Shaping a minibinder against an SMI1/KNR4 family protein

A phenylalanine stands out from one helix of our target, an SMI1/KNR4 family protein from Ignatzschineriaceae. Together with nearby methionines and other aromatic rings, it forms an oily patch bordered by acidic side chains. This is the site for an 89-residue helical minibinder.

The target sequence is: MSFITNLLNTYQFPSRDVDALGNFISRDGFVILEQEEFESMMSFFSEYPDDFSELLPIMMDNNSNYICVYHAGKHQYQVALLNHDEMDLSPVFSSIYELIAVIQRHPECYDIEDILSNM

The binder starts as: MDEKRREFREFLEILKQIEDREDQGDLIERLYEAYHNVKEFLEEISDEELADFYRFVKGVMEENREISAILFAILYLIRKVRKERRKRR

Backbone model:
């Protein structure tokens, strides 16, 4: 079980989400974060808790954007797509399960803007 | 030479060395050390310098995925500084 899936269990994410992410194989365009990259992003998030205290980064795309999930708050378990050019923290997917389904349905997509264009 | 401007130039020099694809181990460590100083400096440079720096950081980011978290944080900081400047005008 990967670092990220163990983390999701610690935050008591629904088993459907943990299973979906745990069965997902990182591919060109969407890579599950390893511990080191996760910790680097969390270091940044910790400096700006007003924006990021409820978020966990879980994946990176080919354009150095991050896919994050809410672990708490009014958007708990929902997915946000963090664009390095314009920060919008609003959730886009209701769950990790839905995120993974869209990524797997669209092998032609390599970044979060590709995903948004195909919704 | 202003201490703040010296620290900014030092940070830019580190990023340029990373862009040139030299031995990145020491440069990455130096980059994290310089990052702490750059936050305060960004509040002091001109709008034009911020825009130039933003474009430069994005160029480095496109070529260096191993340091994308710190570059993402820098882009975020630049946007916050620009937003705060617009609010105070």
């Amino acid at each position: 079980m990967s670092f990220i899936t163990n983390l999701l269990n610690t935050y008591q994410f629904p088993s459907r989400d943990v299973d979906a992410l745990g069965n997902f194989i990182s591919r060109d365009g969407f890579v599950i974060l390893e511990q080191e990259e996760f910790e680097s992003m969390m270091s940044f998030f910790s400096e700006y808790p007003d924006d990021f205290s409820e978020l966990l980064p879980i994946m990176m795309d080919n354009n150095s954007n991050y896919i994050c999930v809410y672990h708490a708050g009014k958007h708990q378990y929902q997915v946000a797509l963090l664009n390095h050019d314009e920060m919008d923290l609003s959730p886009v997917f209701s769950s990790i399960y839905e995120l993974i389904a869209v990524i797997q349905r669209h092998p032609e997509c390599y970044d979060i803007e590709d995903i948004l264009s195909n919704m | 030479m202003d201490e703040k401007r010296r620290e900014f130039r030092e940070f830019l020099e580190i990023l340029k060395q990373i862009e040139d694809r030299e031995d990145q181990g020491d440069l990455i460590e130096r980059l994290y050390e310089a990052y702490h100083n750059v936050k305060e400096f960004l509040e002091e440079i001109s709008d034009e310098e911020l825009a130039d720096f933003y474009r430069f950081v994005k160029g480095v980011m496109e070529e260096n995925r191993e340091i994308s978290a710190i570059l993402f944080a820098i882009l975020y900081l630049i946007r916050k500084v620009r937003k705060e400047r617009r609010k105070r005008r």

The structures here are computed and nothing is measured, so read every effect on binding as a prediction.

In the starting model, the binder's fourth helix lies across the patch, with F72, A73 and Y76 gathered around that phenylalanine, target F44. The third helix meets the target loop carrying H84 and D85, while the second reaches target E47. A script picks the substitutions, and each candidate is compared with the parent sequence, meaning the best design so far.

The first candidate makes Y54F in the binder's third helix and ranks lower. The tyrosine hydrogen bonds to target D85, whereas phenylalanine, the same ring without the hydroxyl, only grazes target H84 and D85. Binder R79 also rearranges along that loop. The likely cost is leaving the aspartate without one of its polar partners.

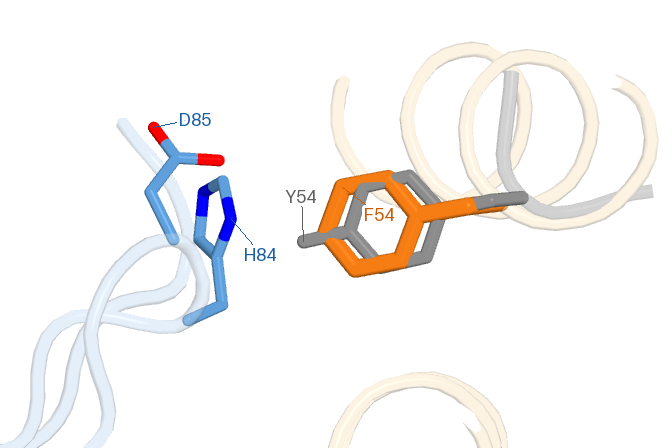
Y54F beside target H84 and D85, with the old side chain in gray, the new one in orange and target residues in blue. Here and below, any dashes link polar atoms that lie close in one sampled model; the text counts only contacts that most of the models share.

L77I, in the fourth helix, ranks higher. Both leucine and isoleucine rest against target Y48, so the contacts offer no clear explanation. Isoleucine branches closer to the backbone and may simply fit the ring more snugly. I77 becomes part of the parent sequence.

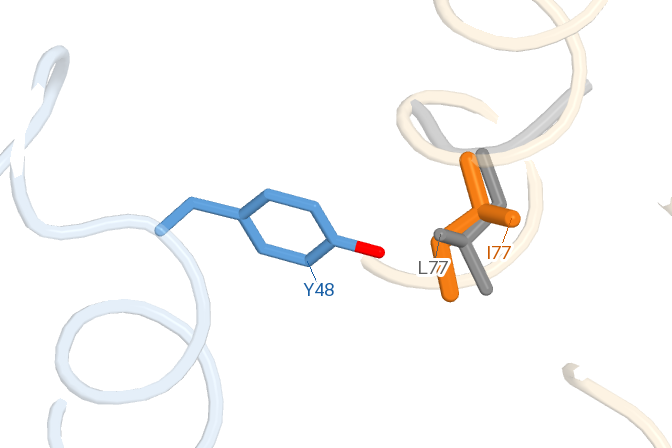
L77I beside target Y48.

Pairing Y54R in the third helix with K80R in the fourth leaves the ranking about the same. Binder R54 replaces the hydrogen bond to target D85 with a salt bridge, and R80 lies against target Y48 as the lysine does. Unlike phenylalanine, arginine still offers the aspartate a polar partner, which may be why it is tolerated at position 54. Neither substitution is kept.

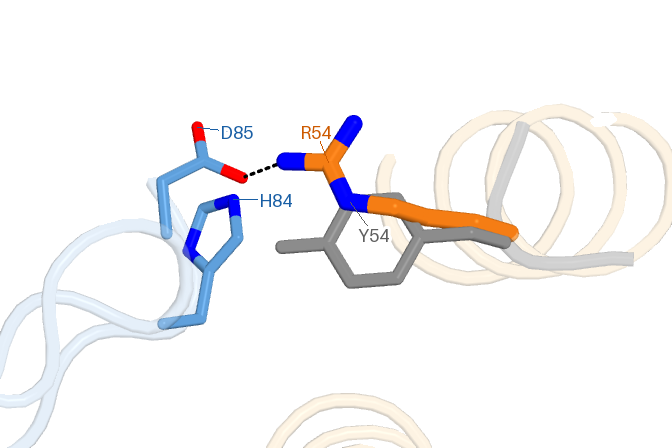
Y54R with target H84 and D85.

With Q24H, in the second helix, the candidate ranks roughly level with the parent sequence. Neither glutamine nor histidine makes a lasting contact with the target in this pose, so there seems to be little for the swap to affect. The binder retains Q24.

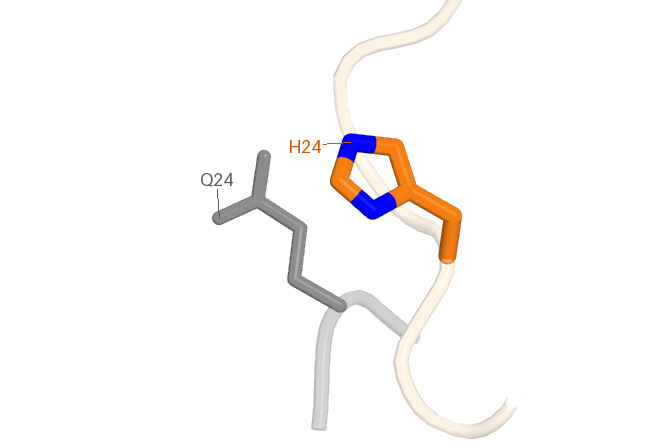
Q24H, with no target residue near enough to draw.

The next candidate combines K39R in the second helix with S68D in the fourth, and it ranks far lower. Arginine preserves the lysine's salt bridge to target E47. At position 68, the serine's hydrogen bond to target Y66 disappears, and the aspartate instead bonds to target S64 and presses against M60. A negative charge beside a methionine, on an already acidic target, is the likelier culprit, though the two substitutions are not tested separately.

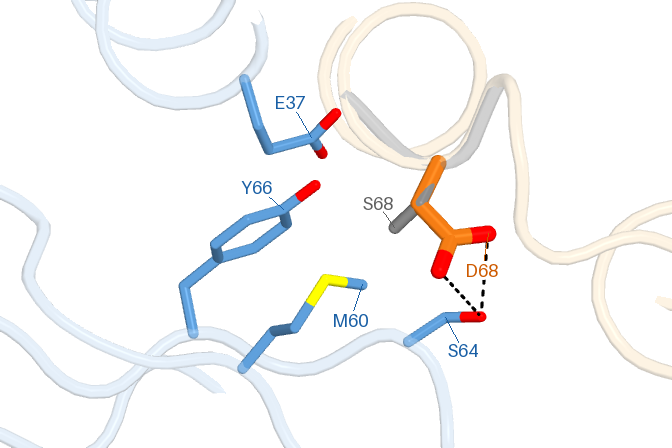
S68D among target E37, M60, S64 and Y66.

L75Y and K80H, both in the fourth helix, together rank far lower. The new side chains keep the old partners, target H84 for position 75 and target Y48 for position 80. Nearby, binder F72 loses touch with target N83, and binder R79 moves its hydrogen bond from the backbone of target H84 to that of D85. The rigid rings may disturb how the helix sits, but these modest shifts do not fully explain so large a drop.

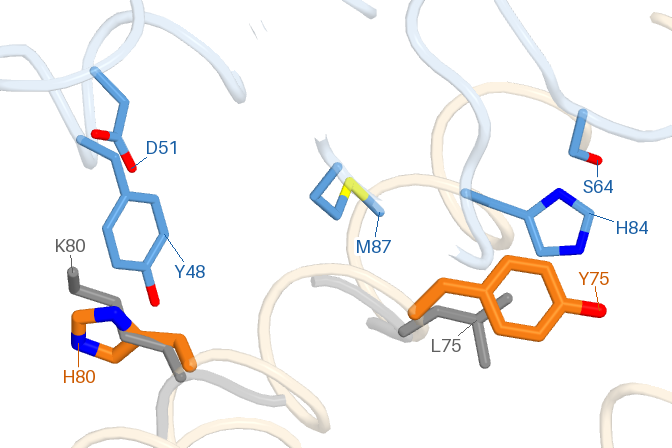
L75Y and K80H with target Y48, D51, S64, H84 and M87.

On its own, K80R makes no appreciable difference to the ranking. Lysine and arginine both lay a long, positively charged side chain against target Y48, and here they appear interchangeable. The result also suggests that Y54R is close to neutral in the earlier pairing. The parent sequence keeps its lysine.

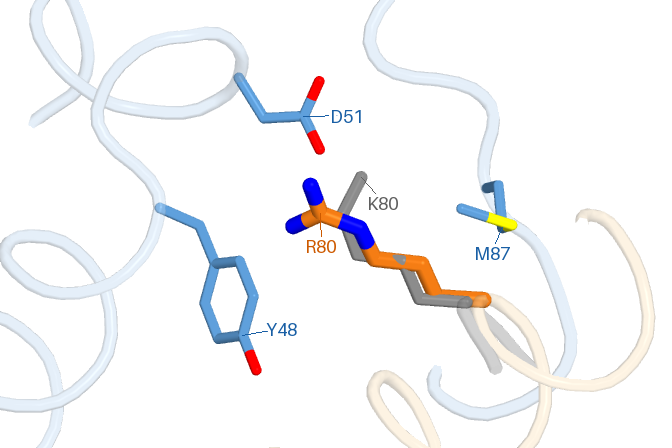
K80R with target Y48, D51 and M87.

The single substitution L75W ranks far lower. Leucine sits against target H84, but with tryptophan the binder has no reliably modeled placement, so there are no new contacts to interpret. Taken with the candidate containing L75Y, this suggests that the space beside the histidine suits a leucine and cannot easily take a large aromatic ring.

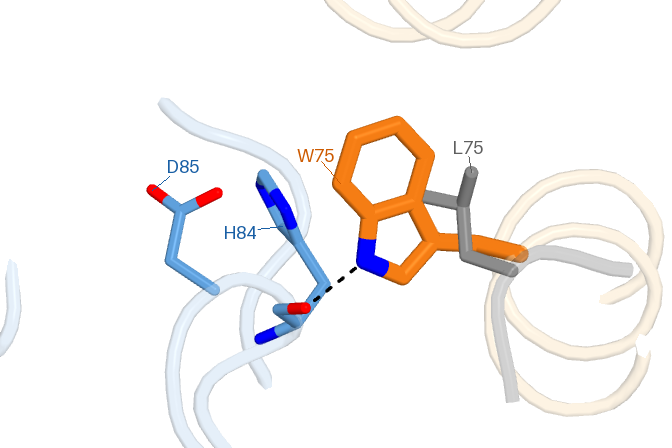
L75W near target H84 and D85.

Y32P in the second helix, combined with Y54R, ranks about even with the parent sequence. Binder Y32 touches and hydrogen bonds to target S40, while the proline lies against target E47. R54 again forms a salt bridge with target D85.

Proline lacks a backbone hydrogen bond donor and can reshape a helix, and the second helix does meet the target differently. Binder Y35 and K39 give up their polar links to target E47, Y35 settles against target F44, and binder I28 reaches target E39. Gains and losses may cancel, and the pair is set aside.

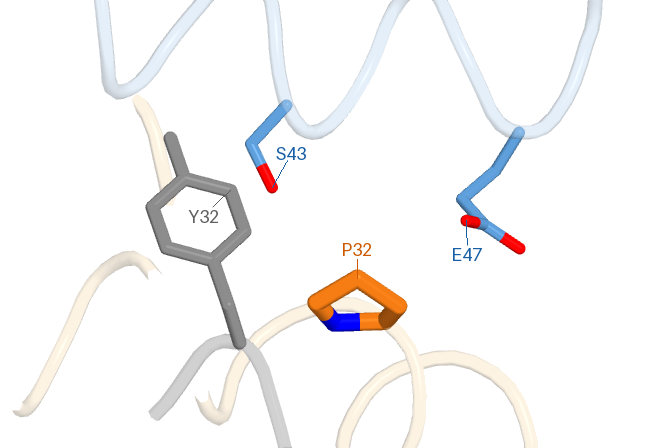
Y32P near target S43 and E47, with the old binder overlaid on the new pose.

A73I, midway along the fourth helix, sends the candidate far lower in the ranking. Alanine's methyl group sits directly against target F44, and with isoleucine the model cannot place the binder with confidence. The alanine probably works because it is small, letting the helix approach closely enough for its aromatic neighbors to reach the patch.

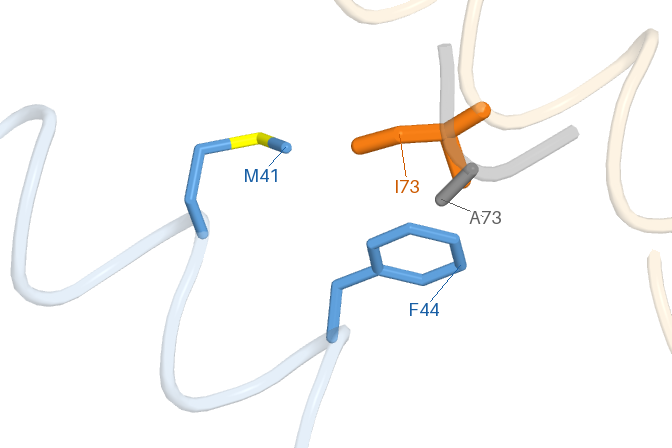
A73I with target M41 and F44.

Changing two neighbors in the fourth helix, S68A and A69I, gives a candidate that ranks lower. Without the serine hydroxyl, position 68 loses its hydrogen bond to target Y66 and only brushes the surface. Isoleucine keeps A69's contacts with target S40 and M41 and adds E37, but plain packing replaces the backbone hydrogen bond to Y66. Binder F72 also loses contact with target M41 and N83. The missing bonds, the extra bulk or both could be responsible.

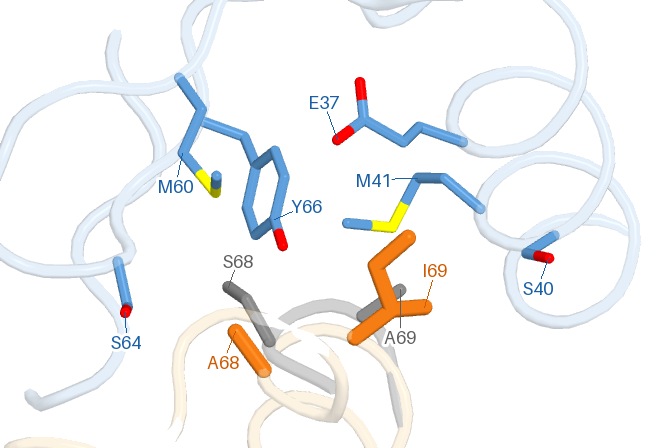
S68A and A69I with target E37, S40, M41, M60, S64 and Y66.

R65S, in the loop before the fourth helix, comes with A73W, and the pair ranks far lower. In the parent sequence, R65 leans on target N62 and hydrogen bonds to its backbone, while A73 faces target F44. The candidate yields no trustworthy arrangement of the complex. Crowding by tryptophan would agree with A73I, although losing the arginine may contribute.

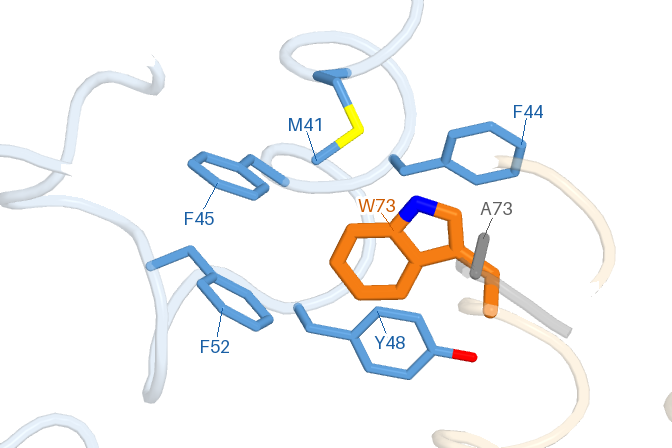
A73W among target M41, F44, F45, Y48 and F52.

A candidate carrying M61D in the third helix and Y76E in the fourth ranks far lower. Binder M61 normally covers target S64 and H84. Binder Y76 nestles among target F44, Y48, F52 and M87 and hydrogen bonds to D51. With both replaced, the binder's position becomes uncertain. Carboxylates are costly to bury and are repelled by an acidic border, so either substitution could plausibly do the damage.

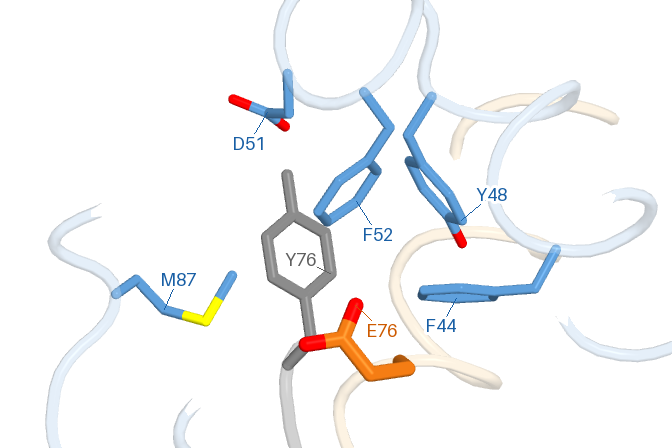
Y76E among target F44, Y48, D51, F52 and M87.

R65Y together with A73L also ranks far lower. The residues replaced are again the arginine bonded to the backbone of target N62 and the alanine against target F44, and again no dependable pose emerges. Every enlargement tried at position 73 shares this result, which points to a lack of room. The effect of position 65 alone remains unknown.

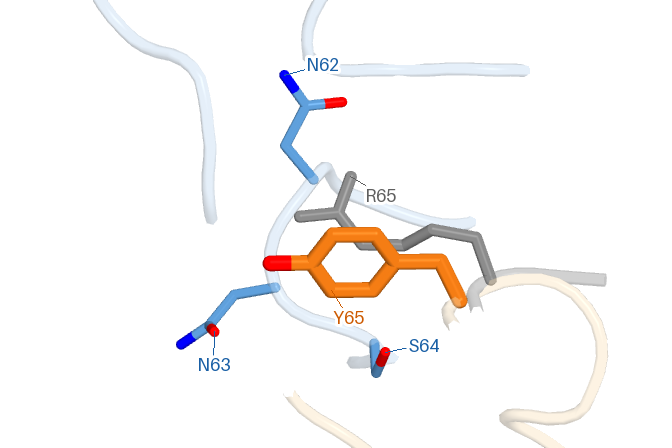
R65Y beside target N62, N63 and S64.

Q24H and Y32P, both in the second helix, together rank higher. Where Q24 has no stable partner, H24 now rests on target E36 and hydrogen bonds to its backbone. The proline gives up the tyrosine's bond to target S40 and only skims S43 and E47. As in the earlier proline candidate, binder Y35 moves onto target F44, and both Y35 and K39 lose their links to target E47.

Since Q24H alone is neutral, as is Y32P alongside Y54R, a reasonable inference is that proline repositions the helix so that histidine can reach the target. Both substitutions join the parent sequence. The new pose also brings binder E19 close to the like charge of target E36.

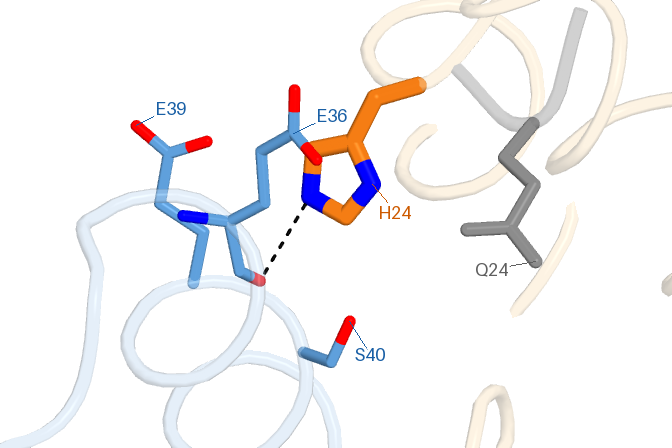
Q24H with target E36, E39 and S40, the old binder overlaid on the new pose.

Adding E19H in the first helix and K80R in the fourth produces a candidate that ranks higher. H19 makes no persistent contact, but it removes the negative charge next to target E36. R80 keeps the lysine's contact with target Y48 and adds a salt bridge to target D51. The earlier neutral result for K80R hints that relief of repulsion matters, but that candidate has a different parent and lacks the salt bridge, so the credit cannot be assigned. Both are carried forward.

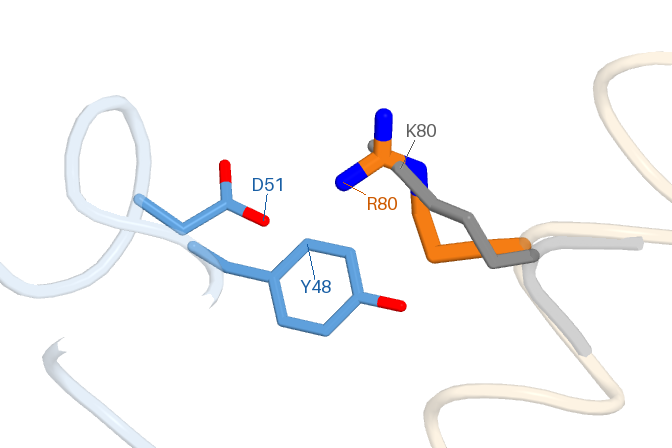
K80R beside target Y48 and D51.

With R79W, in the fourth helix, the design ranks lower. Arginine hydrogen bonds to the backbone of target H84 and lies along D85, whereas tryptophan turns to target M87. Binder Y54 loses its bond to the D85 backbone, and binder K58 no longer packs against that aspartate. A new hydrogen bond from binder S68 to target S64 apparently does not make up for the thinner polar network around the loop.

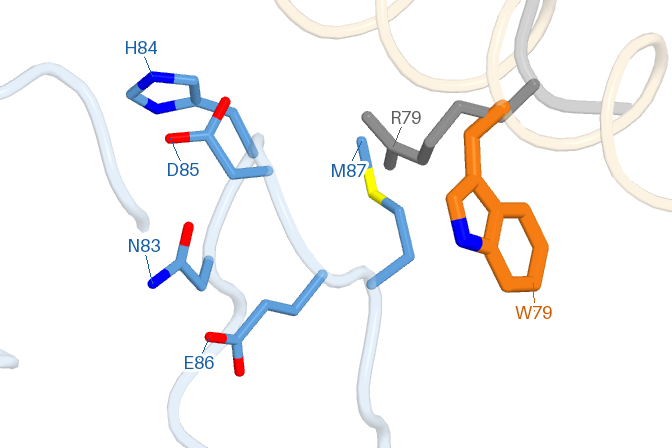
R79W with target N83, H84, D85, E86 and M87.

Y35W, in the second helix, ranks lower than the parent sequence. The tyrosine rests on target F44, but tryptophan makes only glancing contact with target E47. Binder H24 loses the hydrogen bond and packing it has with target E39 in the parent, and binder R65 loses its bond to the backbone of target N62. The larger ring seems to unsettle the pose well beyond its own position, and Y35 stays.

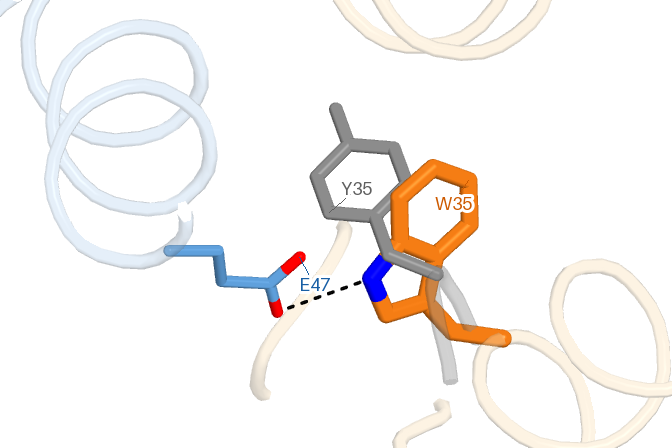
Y35W near target E47, with the old binder overlaid on the new pose.

The best design overall carries E19H, Q24H, Y32P, L77I and K80R. It ranks far higher than the starting binder, and its interface is predicted with confidence.

Its sequence is: MDEKRREFREFLEILKQIHDREDHGDLIERLPEAYHNVKEFLEEISDEELADFYRFVKGVMEENREISAILFAILYIIRRVRKERRKRR

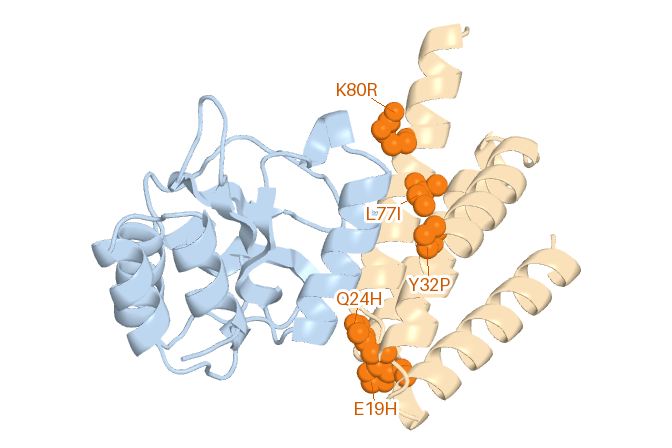
The final complex, with the target in pale blue, the binder in pale orange and side chains that differ from the start as orange spheres.

Against this target, the predictions favor a closely fitted hydrophobic helix over the patch around F44. Binder F72 and Y76 supply the central aromatic rings, although the case for F72 rests on its contacts alone. Around them, the preferred binder residues are alanine at 69 and especially 73, leucine at 75 and isoleucine at 77, with serine at 68 bonding to target Y66. Candidates with more bulk at 73 or 75 fare particularly badly.

At the acidic border, the models favor hydrogen bond donors and positive charges: tyrosine or arginine at binder position 54, K58 and R79 facing the target's H84 and D85 loop, and R80 near target D51. On the binder's second helix, H24 and P32 are favored as a pair, with Y35 lying against target F44. The predictions argue against acidic side chains facing the patch or target E36, against tryptophan at binder position 35, and against trading the polar partners of target D85 for more hydrophobic rings.